# Designing a nanobody against a GAD-like domain

The target is a GAD-like domain-containing protein from Acinetobacter: MRKECIEIVIEEFGEPTHVHPTTEAILDKYTNILPSIIIDIWRHEGFCQFQNGLYYIVNPDEWQDVVDVWMENTPFEQLGKFYALARNAFGCIYIYNPDTGTKLTIDTILRTISGSIKGYFTEKEREITISGLFAMISKKRVEFEIDDKPIFKKAVKKLGPLGWYEMYAFEPAFALIGDAALTMDNLVKVDARVHMLLLRDLIDQPKIWSFNIEEDLKRIGTSLAEIAEKHRP

The starting nanobody, numbered sequentially along its chain: DVQLVESGGGVVQPGGSLRLSCVASGYIDDIKTMGWYRQAPGKEREKVAHINFKGLISYADSAKGRFTISRDESKNTVYLQMNSLRPEDTAAYYCRASFFYDDDDYWGQGTLVTVSS

Here is the predicted structure of the unmutated complex.
Amino acid sequence: MRKECIEIVIEEFGEPTHVHPTTEAILDKYTNILPSIIIDIWRHEGFCQFQNGLYYIVNPDEWQDVVDVWMENTPFEQLGKFYALARNAFGCIYIYNPDTGTKLTIDTILRTISGSIKGYFTEKEREITISGLFAMISKKRVEFEIDDKPIFKKAVKKLGPLGWYEMYAFEPAFALIGDAALTMDNLVKVDARVHMLLLRDLIDQPKIWSFNIEEDLKRIGTSLAEIAEKHRP
Amino acid sequence: DVQLVESGGGVVQPGGSLRLSCVASGYIDDIKTMGWYRQAPGKEREKVAHINFKGLISYADSAKGRFTISRDESKNTVYLQMNSLRPEDTAAYYCRASFFYDDDDYWGQGTLVTVSS
């Protein structure tokens, strides 16, 4: 049956505008890697596009190279592997680390990484964390704003709806010219995976928001040394 | 809930500088914007500057070129650096936060800035 967090997504975004069914191979691969709520969501819903590209529930396999490249040489590398679970129209990827319960957002357009370490708790608390990743994302949160106004509807009108692997972006990139990039005149429709890799190449390191990894790990009763030992081959 | 605590107000001569700080605490995961409004005696409260959850900044025309808003990347603290202060900048300055989950704004208690000879 449909999970409550997905009912909330449907209430916010409507029914999916496009669905890619999952396969048993994908489910089998992730059964012992990700919490069972994610596997159940994929089994029932597949991978989804909402609102002609405003929000997606994604297959981590299709985005892992992008995630890995964006996480490289950041403090987050030490937390273990992150998996993409969702993305938006504007180059944000919503990622999850099952070892620490960490939820992060990579914003490839603004070249930032933000989020929090929530810690490990009971299986129910892991379900709450994942449910929050999907259901706490509102239209306001996944939008891109210029002068405090959302632009998704304008983007669709100007450039057409997004395909499965497309995103809206700005050319020249924000990383090159800053705020001057952020106008409707610069808005383009691009292949998301190719473009997100290109955006990573434009910077030395993503900007990290609102995060103190060692302090957060201490709060939940662990450390970088303990995490490194857990993942030692 | 969310608590917003301002600091850094005071008395300064024209042409001087002040740096205001606002620390957000409590349940802060859903903050969409943080920033500053001000209210001078006999006037309506007006926007000065905002920074949103993505780090994008918006200034009122009266603040552009003189004021700089910034945010501590490791904390939910926003700053307002006010340079080249003028007597008309005299006001109570309020930290404001808005949230994704509702349209109501949350306000700090305010900090007084006085620009006078």

All structures and binding outcomes here were computed, not measured.

## 1. K32Y and F53R

The nanobody's Lys32, in CDR1, formed a salt bridge with target Glu145, and Phe53, in CDR2, lay against target Arg141. Swapping both gave a poorer predicted binder, with no reliable pose. Tyrosine gave up a charge pair and arginine may have repelled Arg141, so either could have contributed.

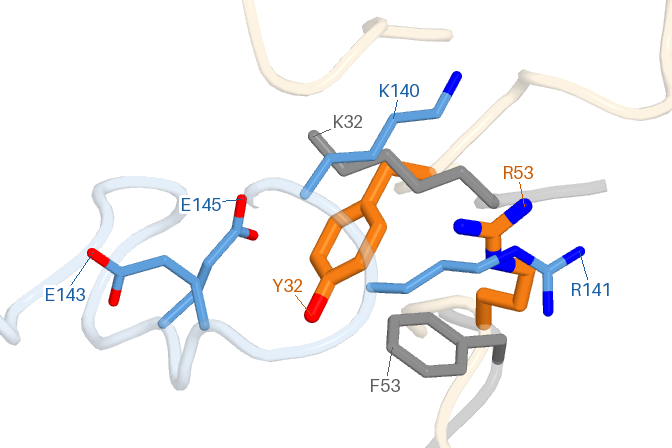
K32Y and F53R near target Arg141 and Glu145, with old side chains gray, new ones orange and target residues blue. The close-ups each come from a single predicted structure, whose polar contacts are dashed; the text goes by what most predictions agree on, which may be fewer bonds.

## 2. L56K and F100Y

Leu56 in CDR2 touched target Leu110, Phe144 and Leu182, while Phe100 in CDR3 rested on target Lys140 and Arg141. This variant was a poorer predicted binder and could not be placed confidently. Putting a charged lysine against a hydrophobic patch was plausibly costly, though the swaps were not separated.

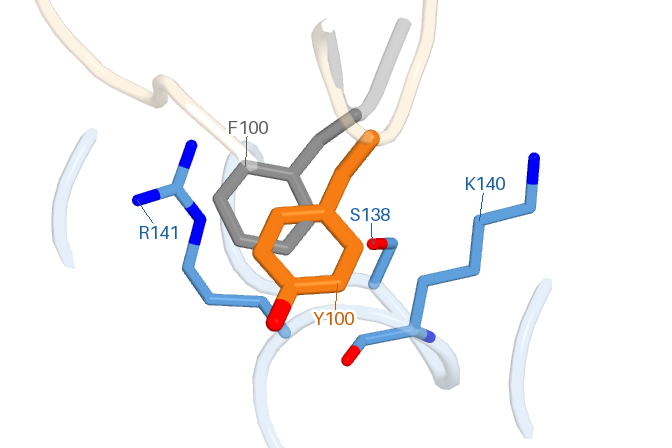
F100Y, laid onto the earlier design's pose, near target Ser138, Lys140 and Arg141.

## 3. K32D and F100N

These swaps replaced Lys32, the partner of target Glu145, and the Phe100 ring on target Lys140 and Arg141. The result was a poorer predicted binder without a dependable pose. Aspartate may have repelled Glu145, and asparagine offered less surface for packing.

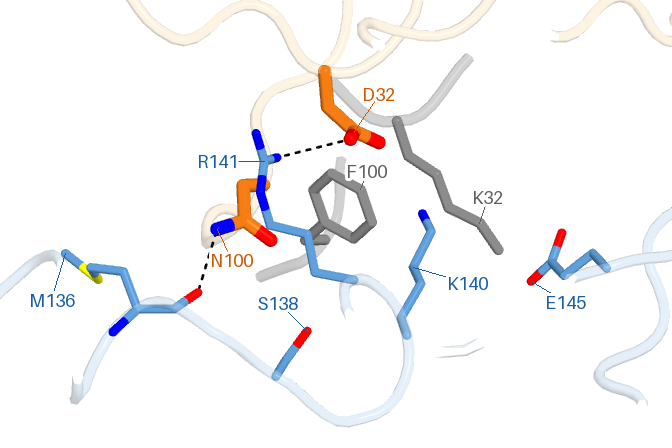
F100N and K32D near target Lys140, Arg141 and Glu145.

## 4. K54R and F99Y

Lys54 in CDR2 paired with target Asp107 and touched Leu110; Phe99 in CDR3 had no consistent contact. The variant was a better predicted binder and became the running best, carrying both swaps forward.

Arg54 kept both contacts and added target Phe144, while Tyr99 grazed target Lys140. Arginine's broad, flat tip can pack while holding a salt bridge, which may have helped, but neither swap was tested alone.

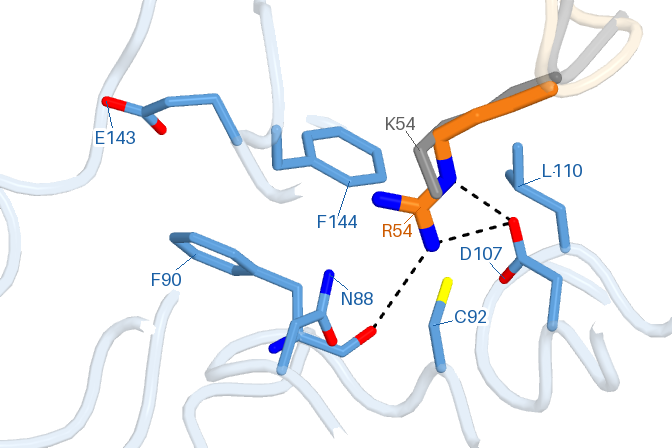
K54R among target Asp107, Leu110 and Phe144.

## 5. R54W

Arg54 bridged to target Asp107 and lay against Leu110 and Phe144. Tryptophan there made a far poorer predicted binder, and no trustworthy pose emerged. Lysine and arginine had both paired with Asp107, so the site probably needed a flexible, positive side chain more than a large ring.

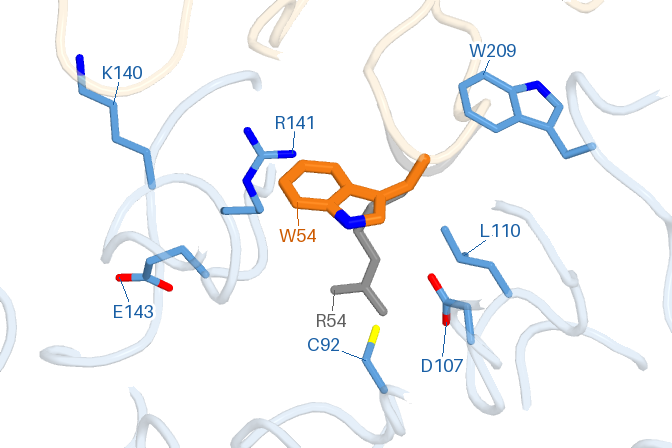
R54W, laid onto the earlier design's pose, near target Asp107 and Leu110.

## 6. N52R and L56I

In the running best, CDR2's Asn52 brushed target Trp209, and Leu56 touched target Leu182. The double swap produced a far poorer predicted binder with an uncertain pose. A long arginine might have crowded the loop, but this pair alone could not show which swap mattered.

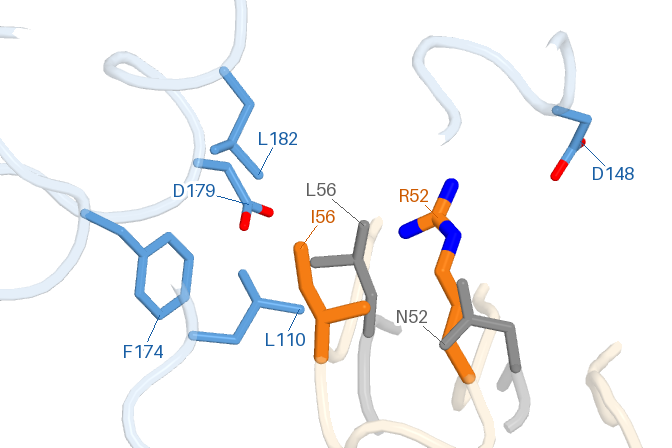
L56I and N52R with target Leu110, Asp179 and Leu182.

## 7. K32H and I57K

Lys32 still paired with target Glu145, and Ile57 in CDR2 made only glancing contact with target Asp179. This was a far better predicted binder, and both swaps entered the running best.

His32 packed against target Lys140, and Lys57 formed a salt bridge with Asp179. Elsewhere, framework Lys47 paired with target Asp148, Asn52 hydrogen-bonded to Glu145, and Leu56 shifted from target Leu182 to Phe144. Asp29 lost a backbone hydrogen bond to target Arg141, and Ile51 left target Trp209. The new charge pair at Asp179 was a plausible benefit, but the interface had rearranged too widely to credit one swap.

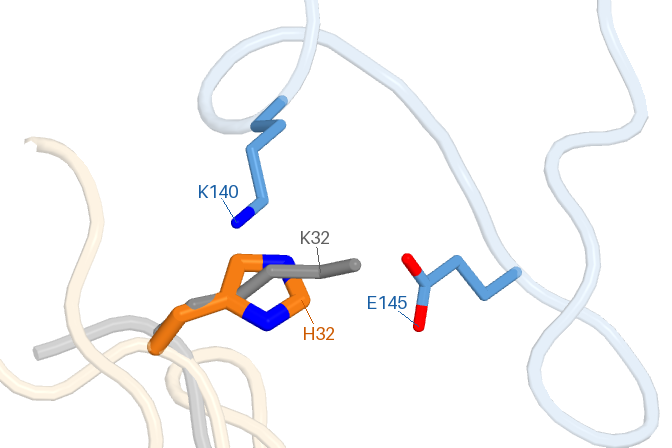
K32H beside target Lys140 and Glu145.

## 8. H50N and L56Y

His50 in CDR2 both packed against and hydrogen-bonded to target Asp148, while Leu56 touched target Leu110, Phe144 and Glu145. Together the swaps yielded a poorer predicted binder.

Asn50 kept only the hydrogen bond. Tyr56 held Phe144 but traded its other partners for target Ile146 and Leu182. Asn52 lost its bond to Glu145, and Ser58 came off target Asp147. The larger ring may have unsettled CDR2, although the lost His50 packing could also have mattered.

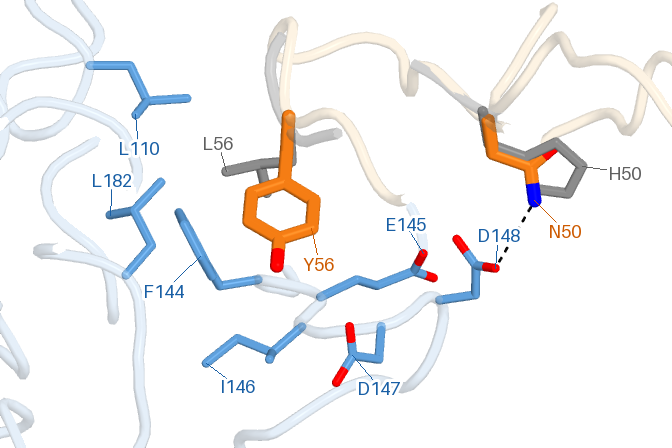
L56Y and H50N near target Leu110, Phe144, Ile146, Asp148 and Leu182.

## 9. L56I

Here Leu56, resting on target Leu110, Phe144 and Glu145, was swapped alone. Isoleucine gave a better predicted binder and was kept in the running best.

Ile56 touched only Leu110 and Phe144, and Asn52 lost its hydrogen bond to Glu145, so the contacts did not explain the gain. Branching nearer the backbone may have improved the fit. The result also cast suspicion on N52R in variant 6, though that design differed at other positions.

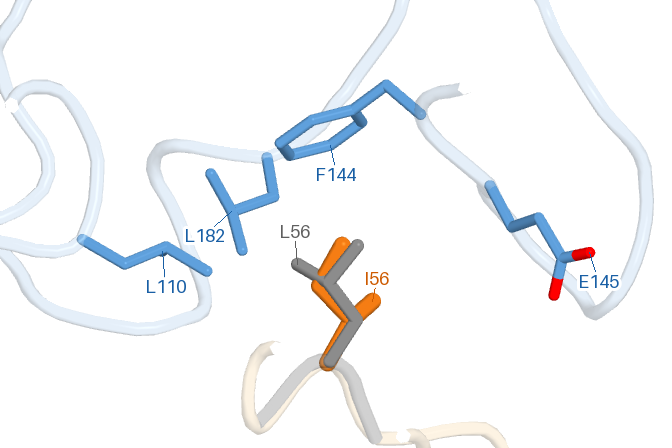
L56I among target Leu110, Phe144, Glu145 and Leu182.

## 10. H32E and S58E

His32 lay against target Lys140. Ser58, in CDR2, touched target Asp147 and hydrogen-bonded to Asp148. With glutamate at both positions, the nanobody was a far poorer predicted binder and had no reliable pose. Repulsion was a likely cause, since target Glu145 lay near position 32 and two aspartates faced position 58.

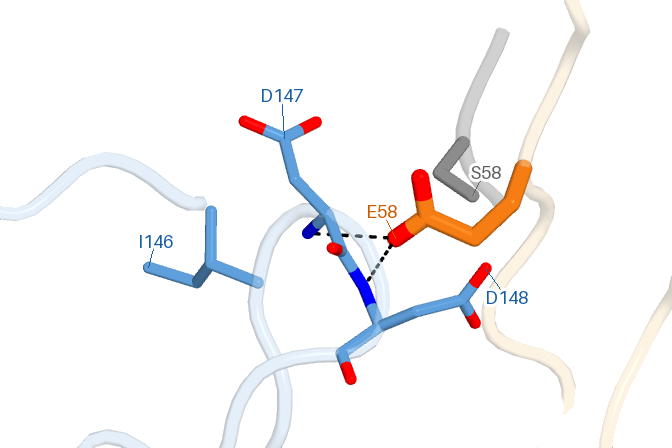
S58E near target Ile146, Asp147 and Asp148.

## 11. G55V and K57Y

Gly55 in CDR2 just reached target Trp209, and Lys57 packed against target Asp179 in a salt bridge. A far poorer predicted binder resulted, with no convincing placement. Tyrosine could not keep the charge pair, and valine may have strained a backbone shape that only glycine adopts easily.

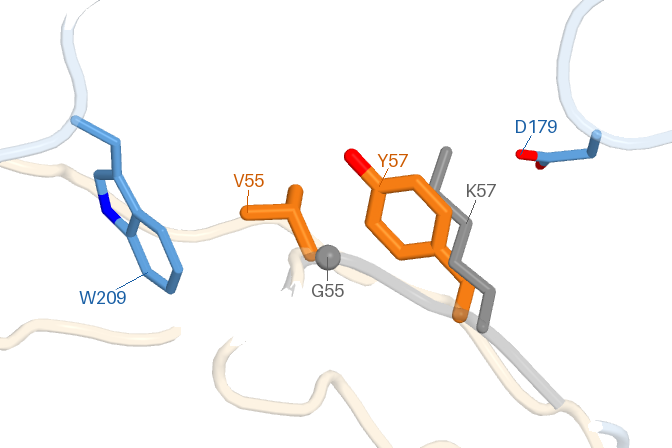
G55V and K57Y near target Asp179 and Trp209.

## 12. I56Y

Ile56 sat on target Leu110 and Phe144. Swapping it for tyrosine made a far poorer predicted binder whose pose was unresolved. Read alongside variants 8 and 9, this suggested that the patch suited a compact aliphatic side chain better than a bulky ring with a polar tip.

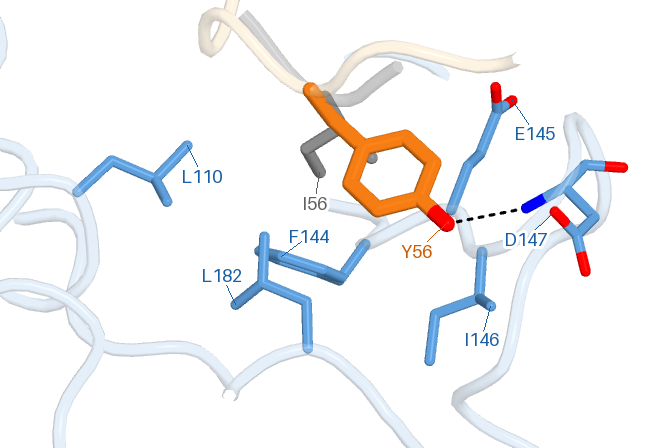
I56Y near target Leu110, Phe144, Ile146 and Leu182.

## 13. S58R

This swap put a positive charge where Ser58 touched target Asp147 and hydrogen-bonded to Asp148. The variant was a far poorer predicted binder.

Arg58 did form a salt bridge with Asp148. Ile28 also gained contact with target Phe211, His32 with Glu145, and Arg54 with Leu110. However, Lys57 lost its bridge to target Asp179, Arg54 its hydrogen bond to the target's Phe90 backbone, and His50 its packing on Asp148. The long side chain apparently won one charge pair by displacing its neighbors.

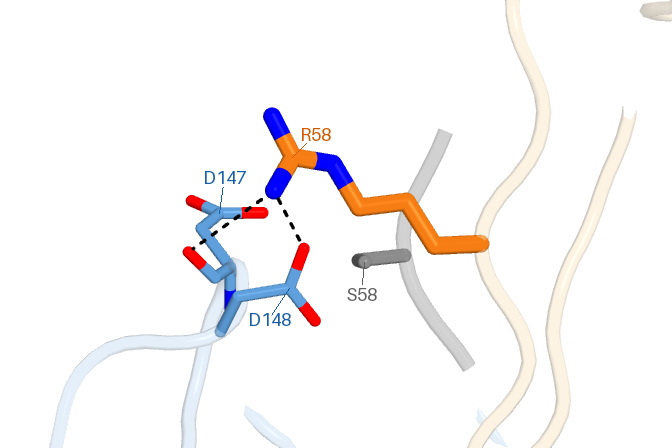
S58R beside target Asp147 and Asp148.

## 14. F53D and Y101L

Phe53 rested on target Arg141, and Tyr101 in CDR3 hydrogen-bonded to the backbone of target Met136. Replacing the two rings left a poorer predicted binder.

Neither new residue held a consistent contact, although Ile28 picked up target Phe211. Asp53 did not pair with Arg141 despite the opposite charge, and leucine had no hydroxyl to offer. Either loss could have accounted for the decline.

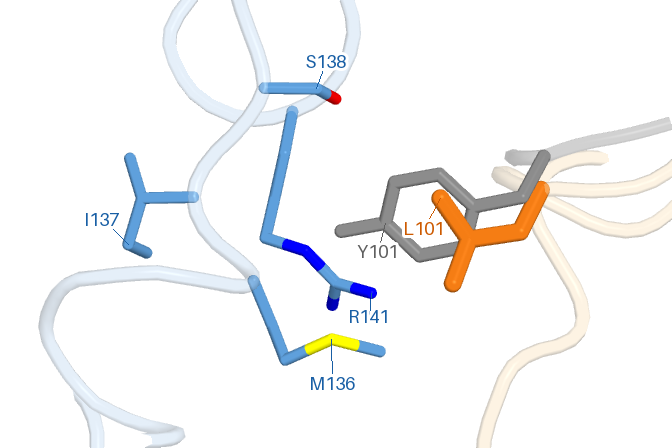
Y101L near target Met136, Ile137, Ser138 and Arg141.

## 15. S58P

Ser58, with its contacts to target Asp147 and Asp148, was next swapped for proline. This was a far poorer predicted binder.

Pro58 only skimmed the aspartates, Lys57 lost its bridge to target Asp179, and framework Arg71 left target Trp209. Proline cannot donate a hydrogen bond and restricts the backbone, so small size alone was apparently not enough.

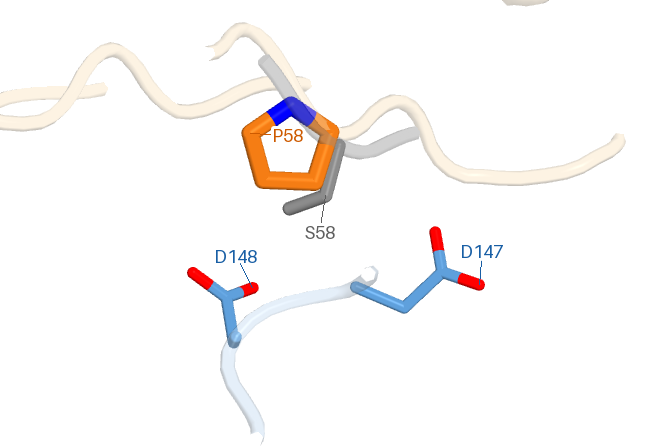
S58P beside target Asp147 and Asp148.

## 16. K57R and S58E

Lys57 paired with target Asp179, and Ser58 engaged target Asp147 and Asp148. Changing both neighbors gave a far poorer predicted binder.

Arg57 preserved the salt bridge, and His32 gained a hydrogen bond to target Glu145. Glu58, however, lost the bond to Asp148 and pressed its negative charge against Asp147. That made S58E the likelier cause, although K57R was never tested alone.

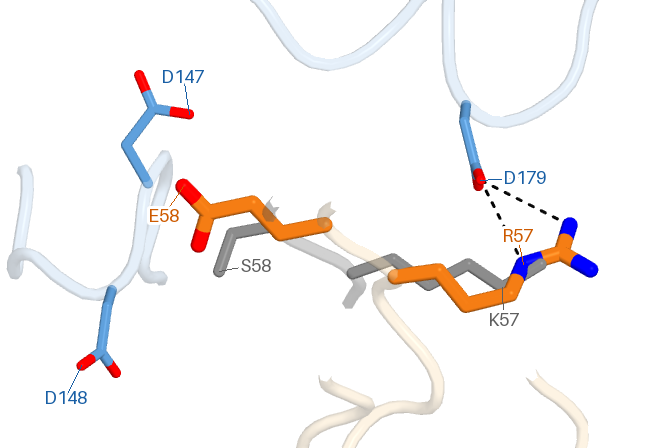
S58E and K57R near target Asp147, Asp148 and Asp179.

## 17. S58Y and F100Y

Tyrosines replaced Ser58, at target Asp147 and Asp148, and Phe100, on target Lys140 and Arg141. The design was a far poorer predicted binder and found no dependable pose. Excess bulk at position 58 would fit the earlier variants, but the added hydroxyl at 100 could not be cleared of blame.

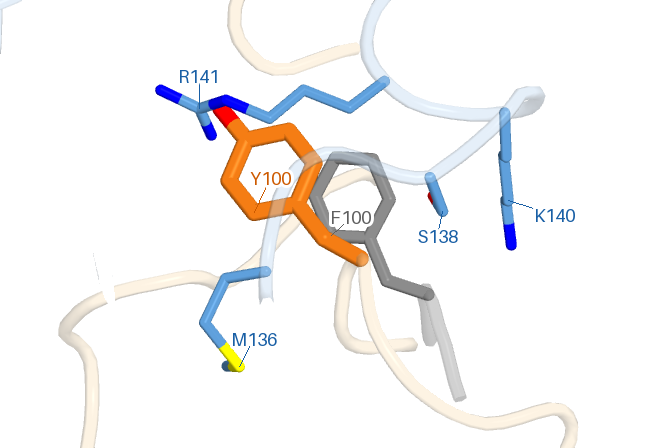
F100Y near target Met136, Ser138, Lys140 and Arg141.

## What this target wants from a binder

The overall best was variant 9, carrying K32H, K54R, L56I, I57K and F99Y. It was a far better predicted binder than the start, with a confidently modelled interface.

Its sequence: DVQLVESGGGVVQPGGSLRLSCVASGYIDDIHTMGWYRQAPGKEREKVAHINFRGIKSYADSAKGRFTISRDESKNTVYLQMNSLRPEDTAAYYCRASYFYDDDDYWGQGTLVTVSS

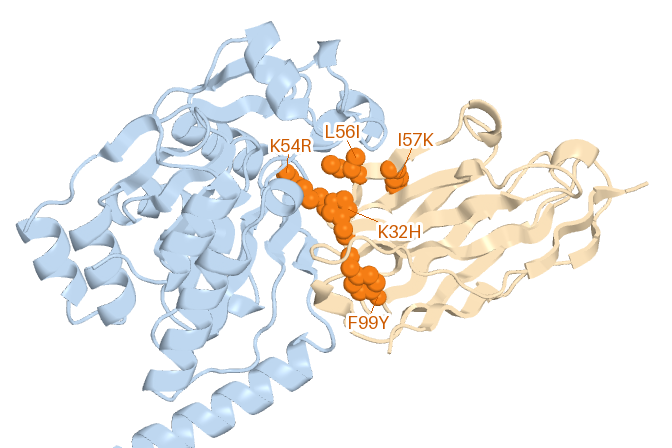
The final complex, with the target pale blue, the nanobody pale orange and side chains that differ from the start as orange spheres.

The predictions favored a CDR2 matched to the target in both charge and size: positive side chains at 54 and 57 for target Asp107 and Asp179, a compact isoleucine at 56 for Leu110 and Phe144, and a small hydrogen-bonding serine at 58 for Asp147 and Asp148.

The best design also laid rings, His32, Phe53 and Phe100, against target Lys140 and Arg141. Tyr99 hydrogen-bonded through its backbone to Lys140, Tyr101 to the target's Met136 backbone, and His50 to Asp148. These positions were only ever swapped in pairs, so their individual worth was less certain. The framework contacts went untested: Lys47 with target Asp148, Arg71 with Trp209, and Glu73 with Lys207 and Trp209.

The predictions disfavored tryptophan at 54, tyrosine at 56 and every tested replacement of Ser58. Acidic residues at 32 appeared only in poorer predicted binders, always with a second swap. Even a new salt bridge was not favored when it came at the expense of neighboring contacts.